# Reading a nanobody interface, edit by edit

Our target was a bacterial ABM domain-containing protein. Its binding site was largely helical, with neighbouring loops and a few strand residues completing the surface.

The target sequence: MIGVFVTFRYRDNFDERAVRKIADTARSKFEGMPGLRSKAFTLNPVKREATNFYVWESEDAAKAFFTDEVLARVTDLYGVRPSVEFVQIASLVENARR

The starting nanobody: EVQLVESGGGLVQPGGSLTLSCAASGFSISTYMQAWYRQAPGKKRELVAAIYDNGNAEYMDSVKGRFTISRDNAKNSVYLQMNSLRAEDTAVYYCARWDEADIDDDSWGQGTLVTVSS

This is the structural model for those sequences.
């Protein structure tokens, strides 16, 4: 399993409502996506950042998803170009909740 | 105008095979993940298979080993080879461009009906 942090760092142009709207409208596109185990859309208004965290079942799927063209399209959507960090997941604990 | 037109559906017996085709126009598929979805009567539309722009593919569990998605960027087309078909594969099949930035949900074509029955 591979984790991916995708961080959009804003300066003066942070719009919390717009970032929340992106998260709300985009979530359904990732539901049922093969190879993607989970995705969290996060934001930190204090830091003026949005960080999306992905858990991919394979490194090949994760790297195939994050192309330059994909990053360009998400740059247009969010208004800033993100940084992308791949991490190996040493352990993942998921507690079943309702 | 972005269009994706599905074809190749039909009636087939269990254990049979079909190849679905998807012709894209109005954009180049070369930089997009492409996907096949299906919707059975009374059920939600579900993602069946996805192919990244580099050719890597991912499948829902129930079709792994039976279905193969492929792309031909030169023909601007996507394909779904369906083998060992089962009754539960009966659905209308849709192809779609997966675009993480596109929140418009009216991009669906008419689809192509696959019926698996004896």
């Amino acid at each position: 399993m591979i984790g991916v942090f995708v961080t959009f760092r804003y300066r003066d142009n942070f719009d919390e409502r717009a970032v929340r709207k992106i998260a709300d409208t985009a979530r359904s596109k990732f539901e049922g996506m093969p190879g993607l185990r989970s995705k969290a859309f996060t934001l930190n208004p204090v830091k003026r950042e949005a960080t999306n965290f992905y858990v991919w079942e394979s490194e090949d799927a994760a790297k195939a998803f994050f192309t330059d063209e994909v990053l360009a399209r998400v740059t247009d959507l969010y208004g800033v170009r993100p940084s992308v960090e791949f991490v190996q997941i040493a352990s993942l604990v998921e507690n079943a909740r309702r | 105008e972005v269009q994706l037109v599905e074809s190749g559906g039909g009636l087939v017996q269990p254990g049979g095979s079909l190849t679905l085709s998807c012709a894209a126009s109005g954009f180049s598929i070369s930089t997009y993940m492409q996907a096949w979805y299906r919707q059975a009567p009374g059920k939600k539309r579900e993602l069946v298979a996805a192919i990244y722009d580099n050719g890597n593919a991912e499948y829902m569990d129930s079709v792994k080993g039976r279905f193969t998605i492929s792309r031909d960027n030169a023909k601007n087309s996507v394909y779904l080879q369906m083998n060992s078909l089962r009754a539960e594969d009966t659905a209308v099949y849709y192809c779609a461009r997966w675009d993480e930035a596109d929140i418009d949900d009216d991009s669906w074509g008419q689809g192509t009906l696959v019926t698996v029955s004896s």

Every structure and outcome here was computed, with no affinity measurement behind it. Each variant was compared with its parent, the best design up to that point. Residues are numbered sequentially along each chain, not by an antibody scheme.

## A to V at position 101

Predicted affinity following A to V at position 101 turned out far lower, and the parent stayed. This CDR3 alanine had rested against R73 and L77 on a target helix. Valine gave no reliable model of the complex, perhaps because its branched side chain lacked room.

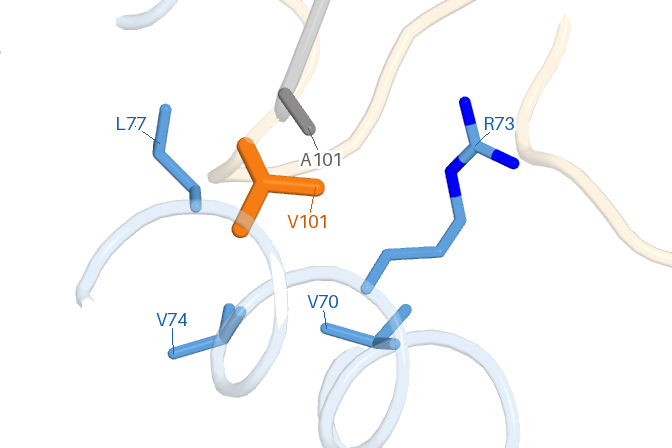
A to V at position 101, with the old side chain gray, the new one orange, and target V70, R73, V74 and L77 blue. The close-ups each come from a single predicted structure, whose polar contacts are dashed; some don't hold up in repeat predictions, and the text doesn't count them.

## D to I at position 53 and E to N at position 58

Relative to the parent, D to I at position 53 with E to N at position 58 made a better predicted binder. Both CDR2 edits were carried forward.

Where D53 had only grazed the target, I53 lay against its T67 and E69. E58 had contacted target P34, G35 and A61; N58 kept P34 and hydrogen-bonded to its backbone, as binder Y52 now did too. Shedding two negative charges may have suited a surface bearing acidic residues, but neither edit could be credited alone.

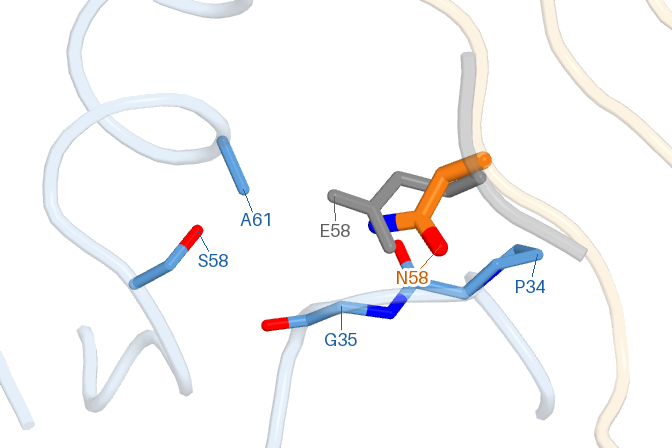
E to N at position 58, beside target P34, G35, S58 and A61.

## Y to F at position 32

With Y to F at position 32, modelled binding worsened. Both rings sat against target R73 from CDR1, so the contacts did not explain the preference for tyrosine's hydroxyl.

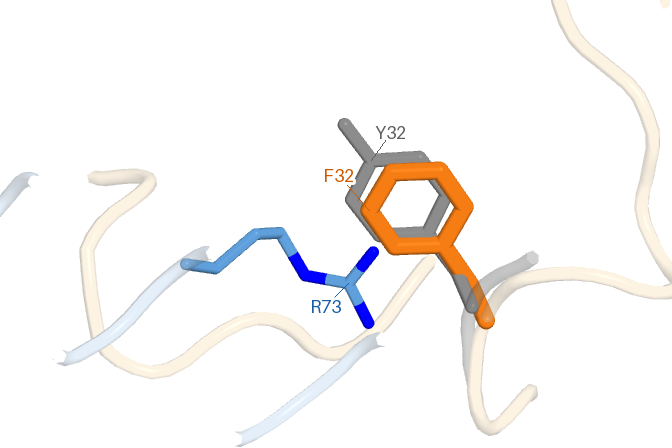
Y to F at position 32, near target R73.

## N to L at position 58

Computed affinity after N to L at position 58 came out lower. Leucine still touched target P34, but its hydrocarbon side chain could not hydrogen-bond to that backbone, a plausible cost in this parent.

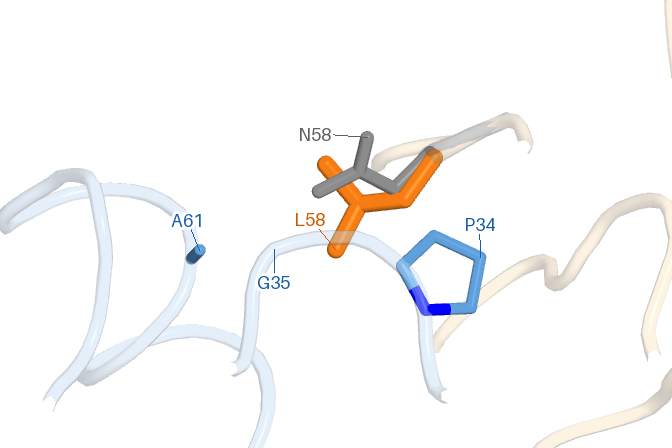
N to L at position 58, with target P34, G35 and A61.

## Y to W at position 59

Against the parent, Y to W at position 59 gave a roughly equivalent predicted binder and was not kept. Either CDR2 ring merely brushed target P34, so the larger one apparently added little.

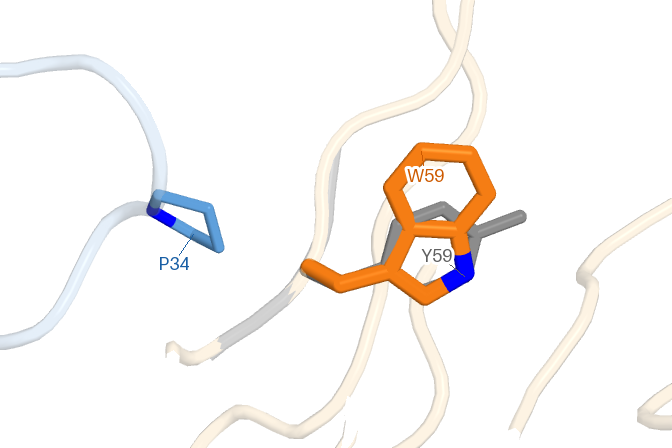
Y to W at position 59, near target P34.

## Y to D at position 32

For Y to D at position 32, the prediction was that binding worsened greatly. Tyrosine had leaned on target R73, and you might have expected aspartate to form a salt bridge there. Instead, no dependable bound arrangement emerged, suggesting that a short acid could not replace the ring.

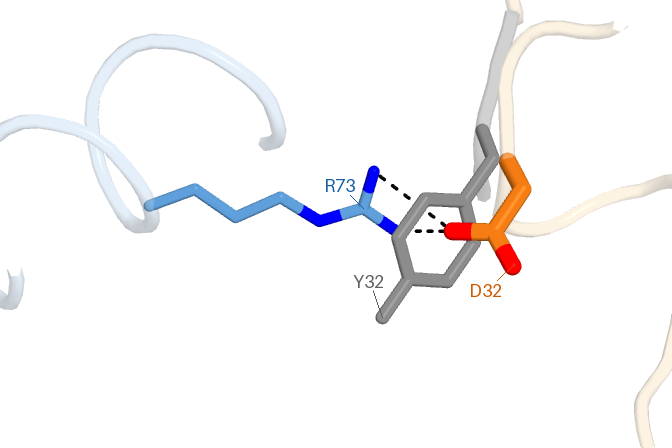
Y to D at position 32, beside target R73.

## I to T at position 53 and N to D at position 56

Predicted affinity following I to T at position 53 and N to D at position 56 was lower. Isoleucine's packing against target T67 and E69 dwindled to a glancing touch on T67. N56 had skimmed target D60 and A64, whereas D56 held no lasting contact. Lost hydrophobic surface or repulsion from D60 could each have contributed.

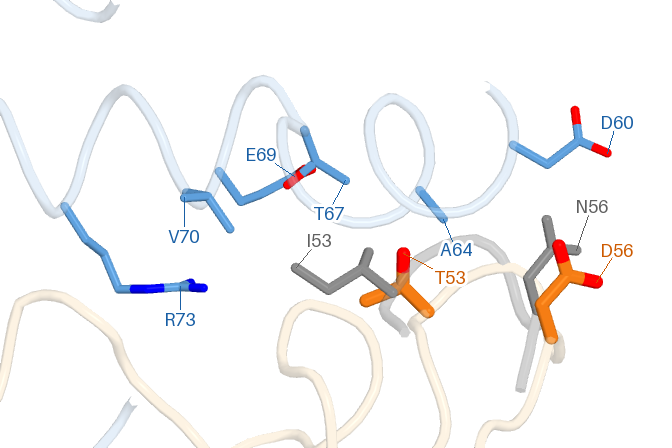
I to T at position 53 and N to D at position 56, with target D60, A64, T67 and E69.

## N to Y at position 56

Compared with the parent, N to Y at position 56 made a better predicted binder, and it was carried forward. Asparagine had scarcely reached target D60 and A64. Tyrosine settled against both, added A61 and hydrogen-bonded to target S58. That longer reach seemingly outweighed two losses, binder Y52's hydrogen bond and I53's packing against target E69.

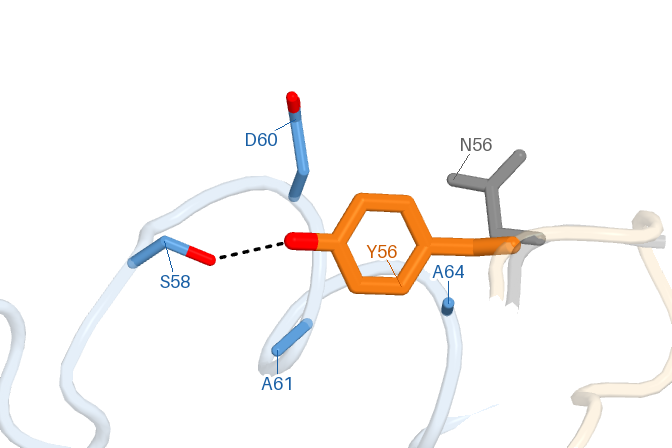
N to Y at position 56, among target S58, D60, A61 and A64.

## W to M at position 98

When we came to W to M at position 98, modelled binding worsened sharply. This CDR3 tryptophan had spanned target K29, F30, M33 and F65 and hydrogen-bonded to the K29 backbone. Methionine retained only target M33. A flexible chain presumably could not replace a broad ring carrying its own hydrogen-bond donor.

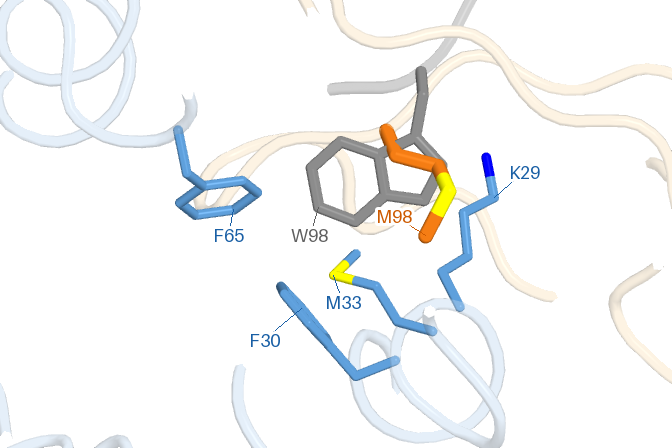
W to M at position 98, with target K29, F30, M33 and F65.

## Y to Q at position 32

Expected affinity after Y to Q at position 32 turned out much lower. Glutamine hardly met target R73, where tyrosine had packed, and binder T31 and A101 lost their respective packing against target E69 and R73. The ring may therefore have helped seat other residues.

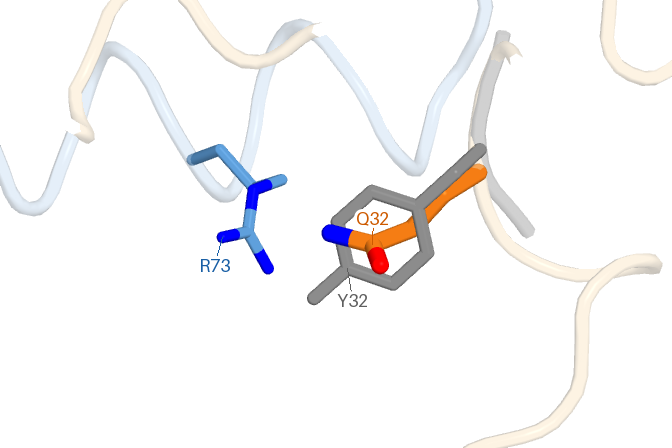
Y to Q at position 32, near target R73.

## E to L at position 100 and I to V at position 103

Relative to the parent, E to L at position 100 with I to V at position 103 made a poorer predicted binder. In CDR3, L100 kept target F30 and added A26 and V74, but gave up glutamate's salt bridge to target K39. I103 had rested on target T25 and L77, while the shorter valine only grazed T25. Either loss could have mattered.

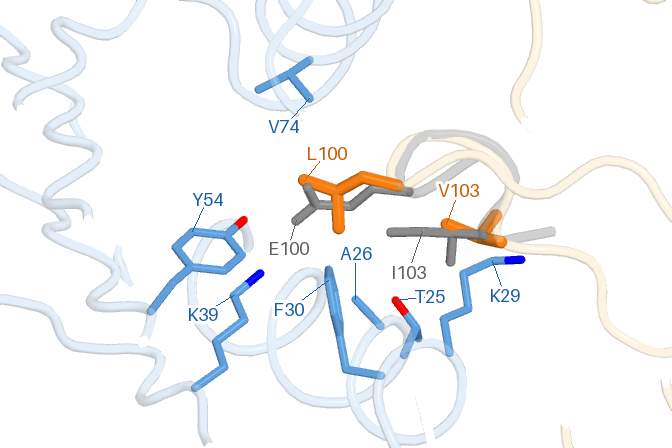
E to L at position 100 and I to V at position 103, with target T25, A26, F30, K39 and V74.

## Y to N at position 32

With Y to N at position 32, computed binding worsened. Asparagine exchanged the ring's packing for a hydrogen bond to target R73, and binder Y56 lost its bond to target S58. The new polar contact apparently compensated only in part.

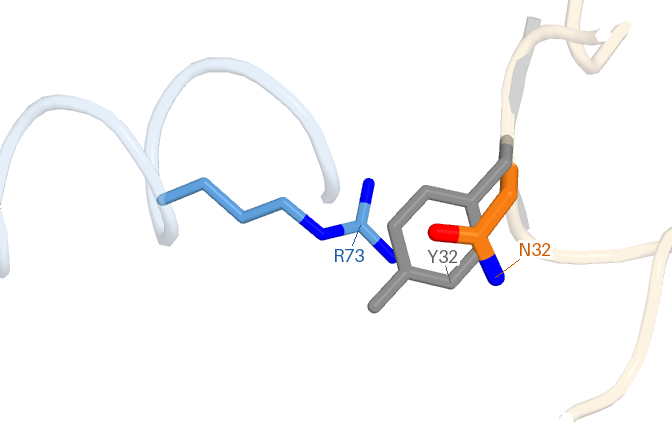
Y to N at position 32, beside target R73.

## W to V at position 98

Predicted affinity following W to V at position 98 fell. Valine only skimmed target K29 and M33, losing tryptophan's hydrogen bond and both phenylalanine contacts, and binder D102 lost its backbone bond to K29. Valine was probably too small, though the contacts left unclear why methionine had cost more.

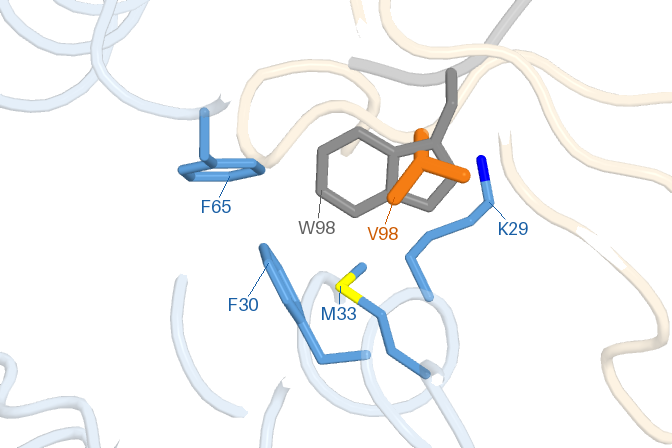
W to V at position 98, among target K29, F30, M33 and F65.

## Y to A at position 52

Set against the parent, Y to A at position 52 made a better predicted binder, and it was carried forward. This CDR2 tyrosine had contacted target A64 and F65; alanine kept only A64. However, binder M33 now reached target F65, I53 regained target E69, and N58 added target G35 while losing its hydrogen bond. Removing bulk may have let the neighbours settle closer.

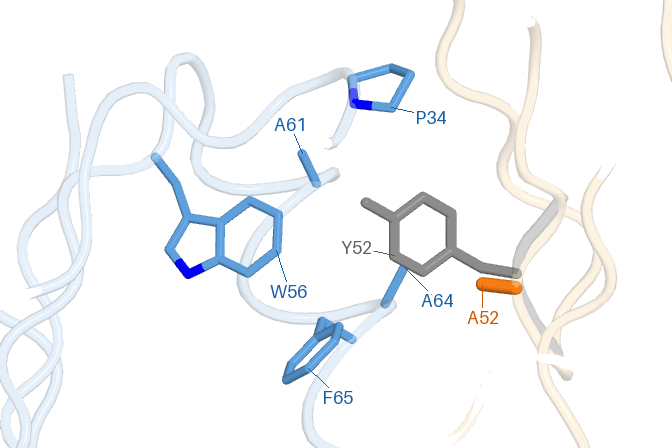
Y to A at position 52, with target P34, W56, A61, A64 and F65.

## Y to D at position 32 and I to S at position 103

For Y to D at position 32 together with I to S at position 103, modelled binding worsened greatly. In the parent, Y32 lay against target R73 and I103 just brushed target T25; the variant could not be placed with confidence. Aspartate alone had done likewise earlier, making it the likelier cause, while serine's effect remained unknown.

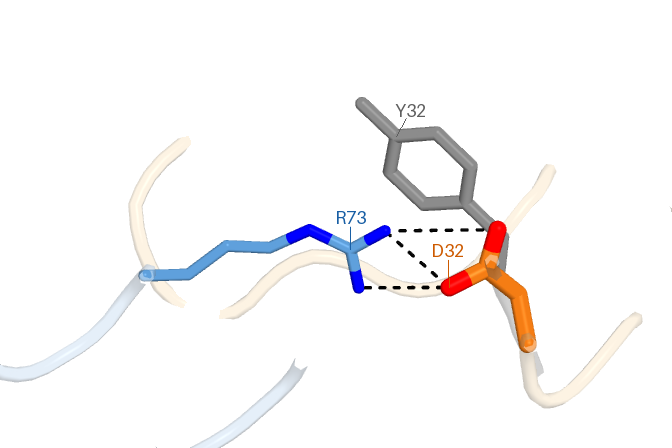
Y to D at position 32, with target R73.

## T to E at position 31

Computed affinity after T to E at position 31 proved far lower. This CDR1 threonine had nestled against target E69, its backbone hydrogen-bonded to target R73. Glutamate lost that bond and scarcely touched E69, plausibly because the two acids repelled each other.

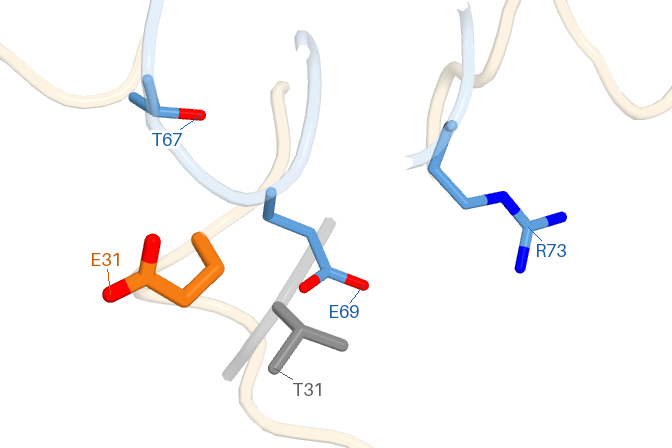
T to E at position 31, near target T67, E69 and R73.

## The best design and what the target favored

The highest-ranked sequence: EVQLVESGGGLVQPGGSLTLSCAASGFSISTYMQAWYRQAPGKKRELVAAIAINGYANYMDSVKGRFTISRDNAKNSVYLQMNSLRAEDTAVYYCARWDEADIDDDSWGQGTLVTVSS

It carried A52, I53, Y56 and N58, all in CDR2. It was predicted to bind far better than the start, with a confidently modelled interface.

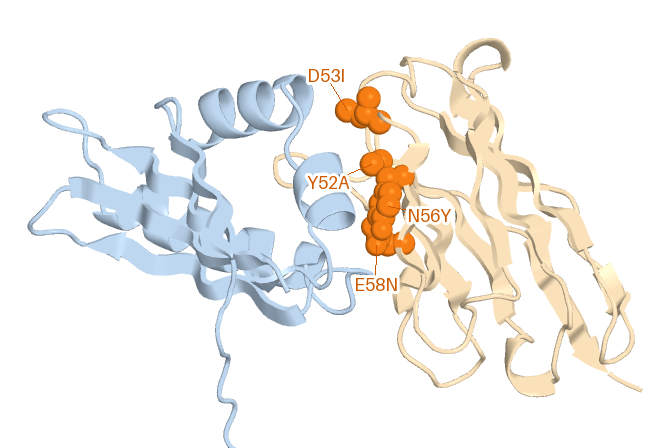
The whole final complex, with the target pale blue, the binder pale orange, and side chains differing from the start as orange spheres.

So what did this target want? The predictions favored tryptophan at binder position 98, covering the target's F30, M33 and F65, and tyrosine at 32 against target R73. Along that same target helix, they preferred threonine at 31 and a small alanine at 101. They also favored keeping binder E100, salt-bridged to target K39, together with I103. In CDR2, they favored a small residue at 52, a far-reaching tyrosine at 56, and hydrophobic I53 paired with neutral, polar N58.

The predictions argued against acids at binder positions 31 and 32, even with a target arginine nearby, and against branching at 101, leucine at 58, or giving up the rings at 32 and 98.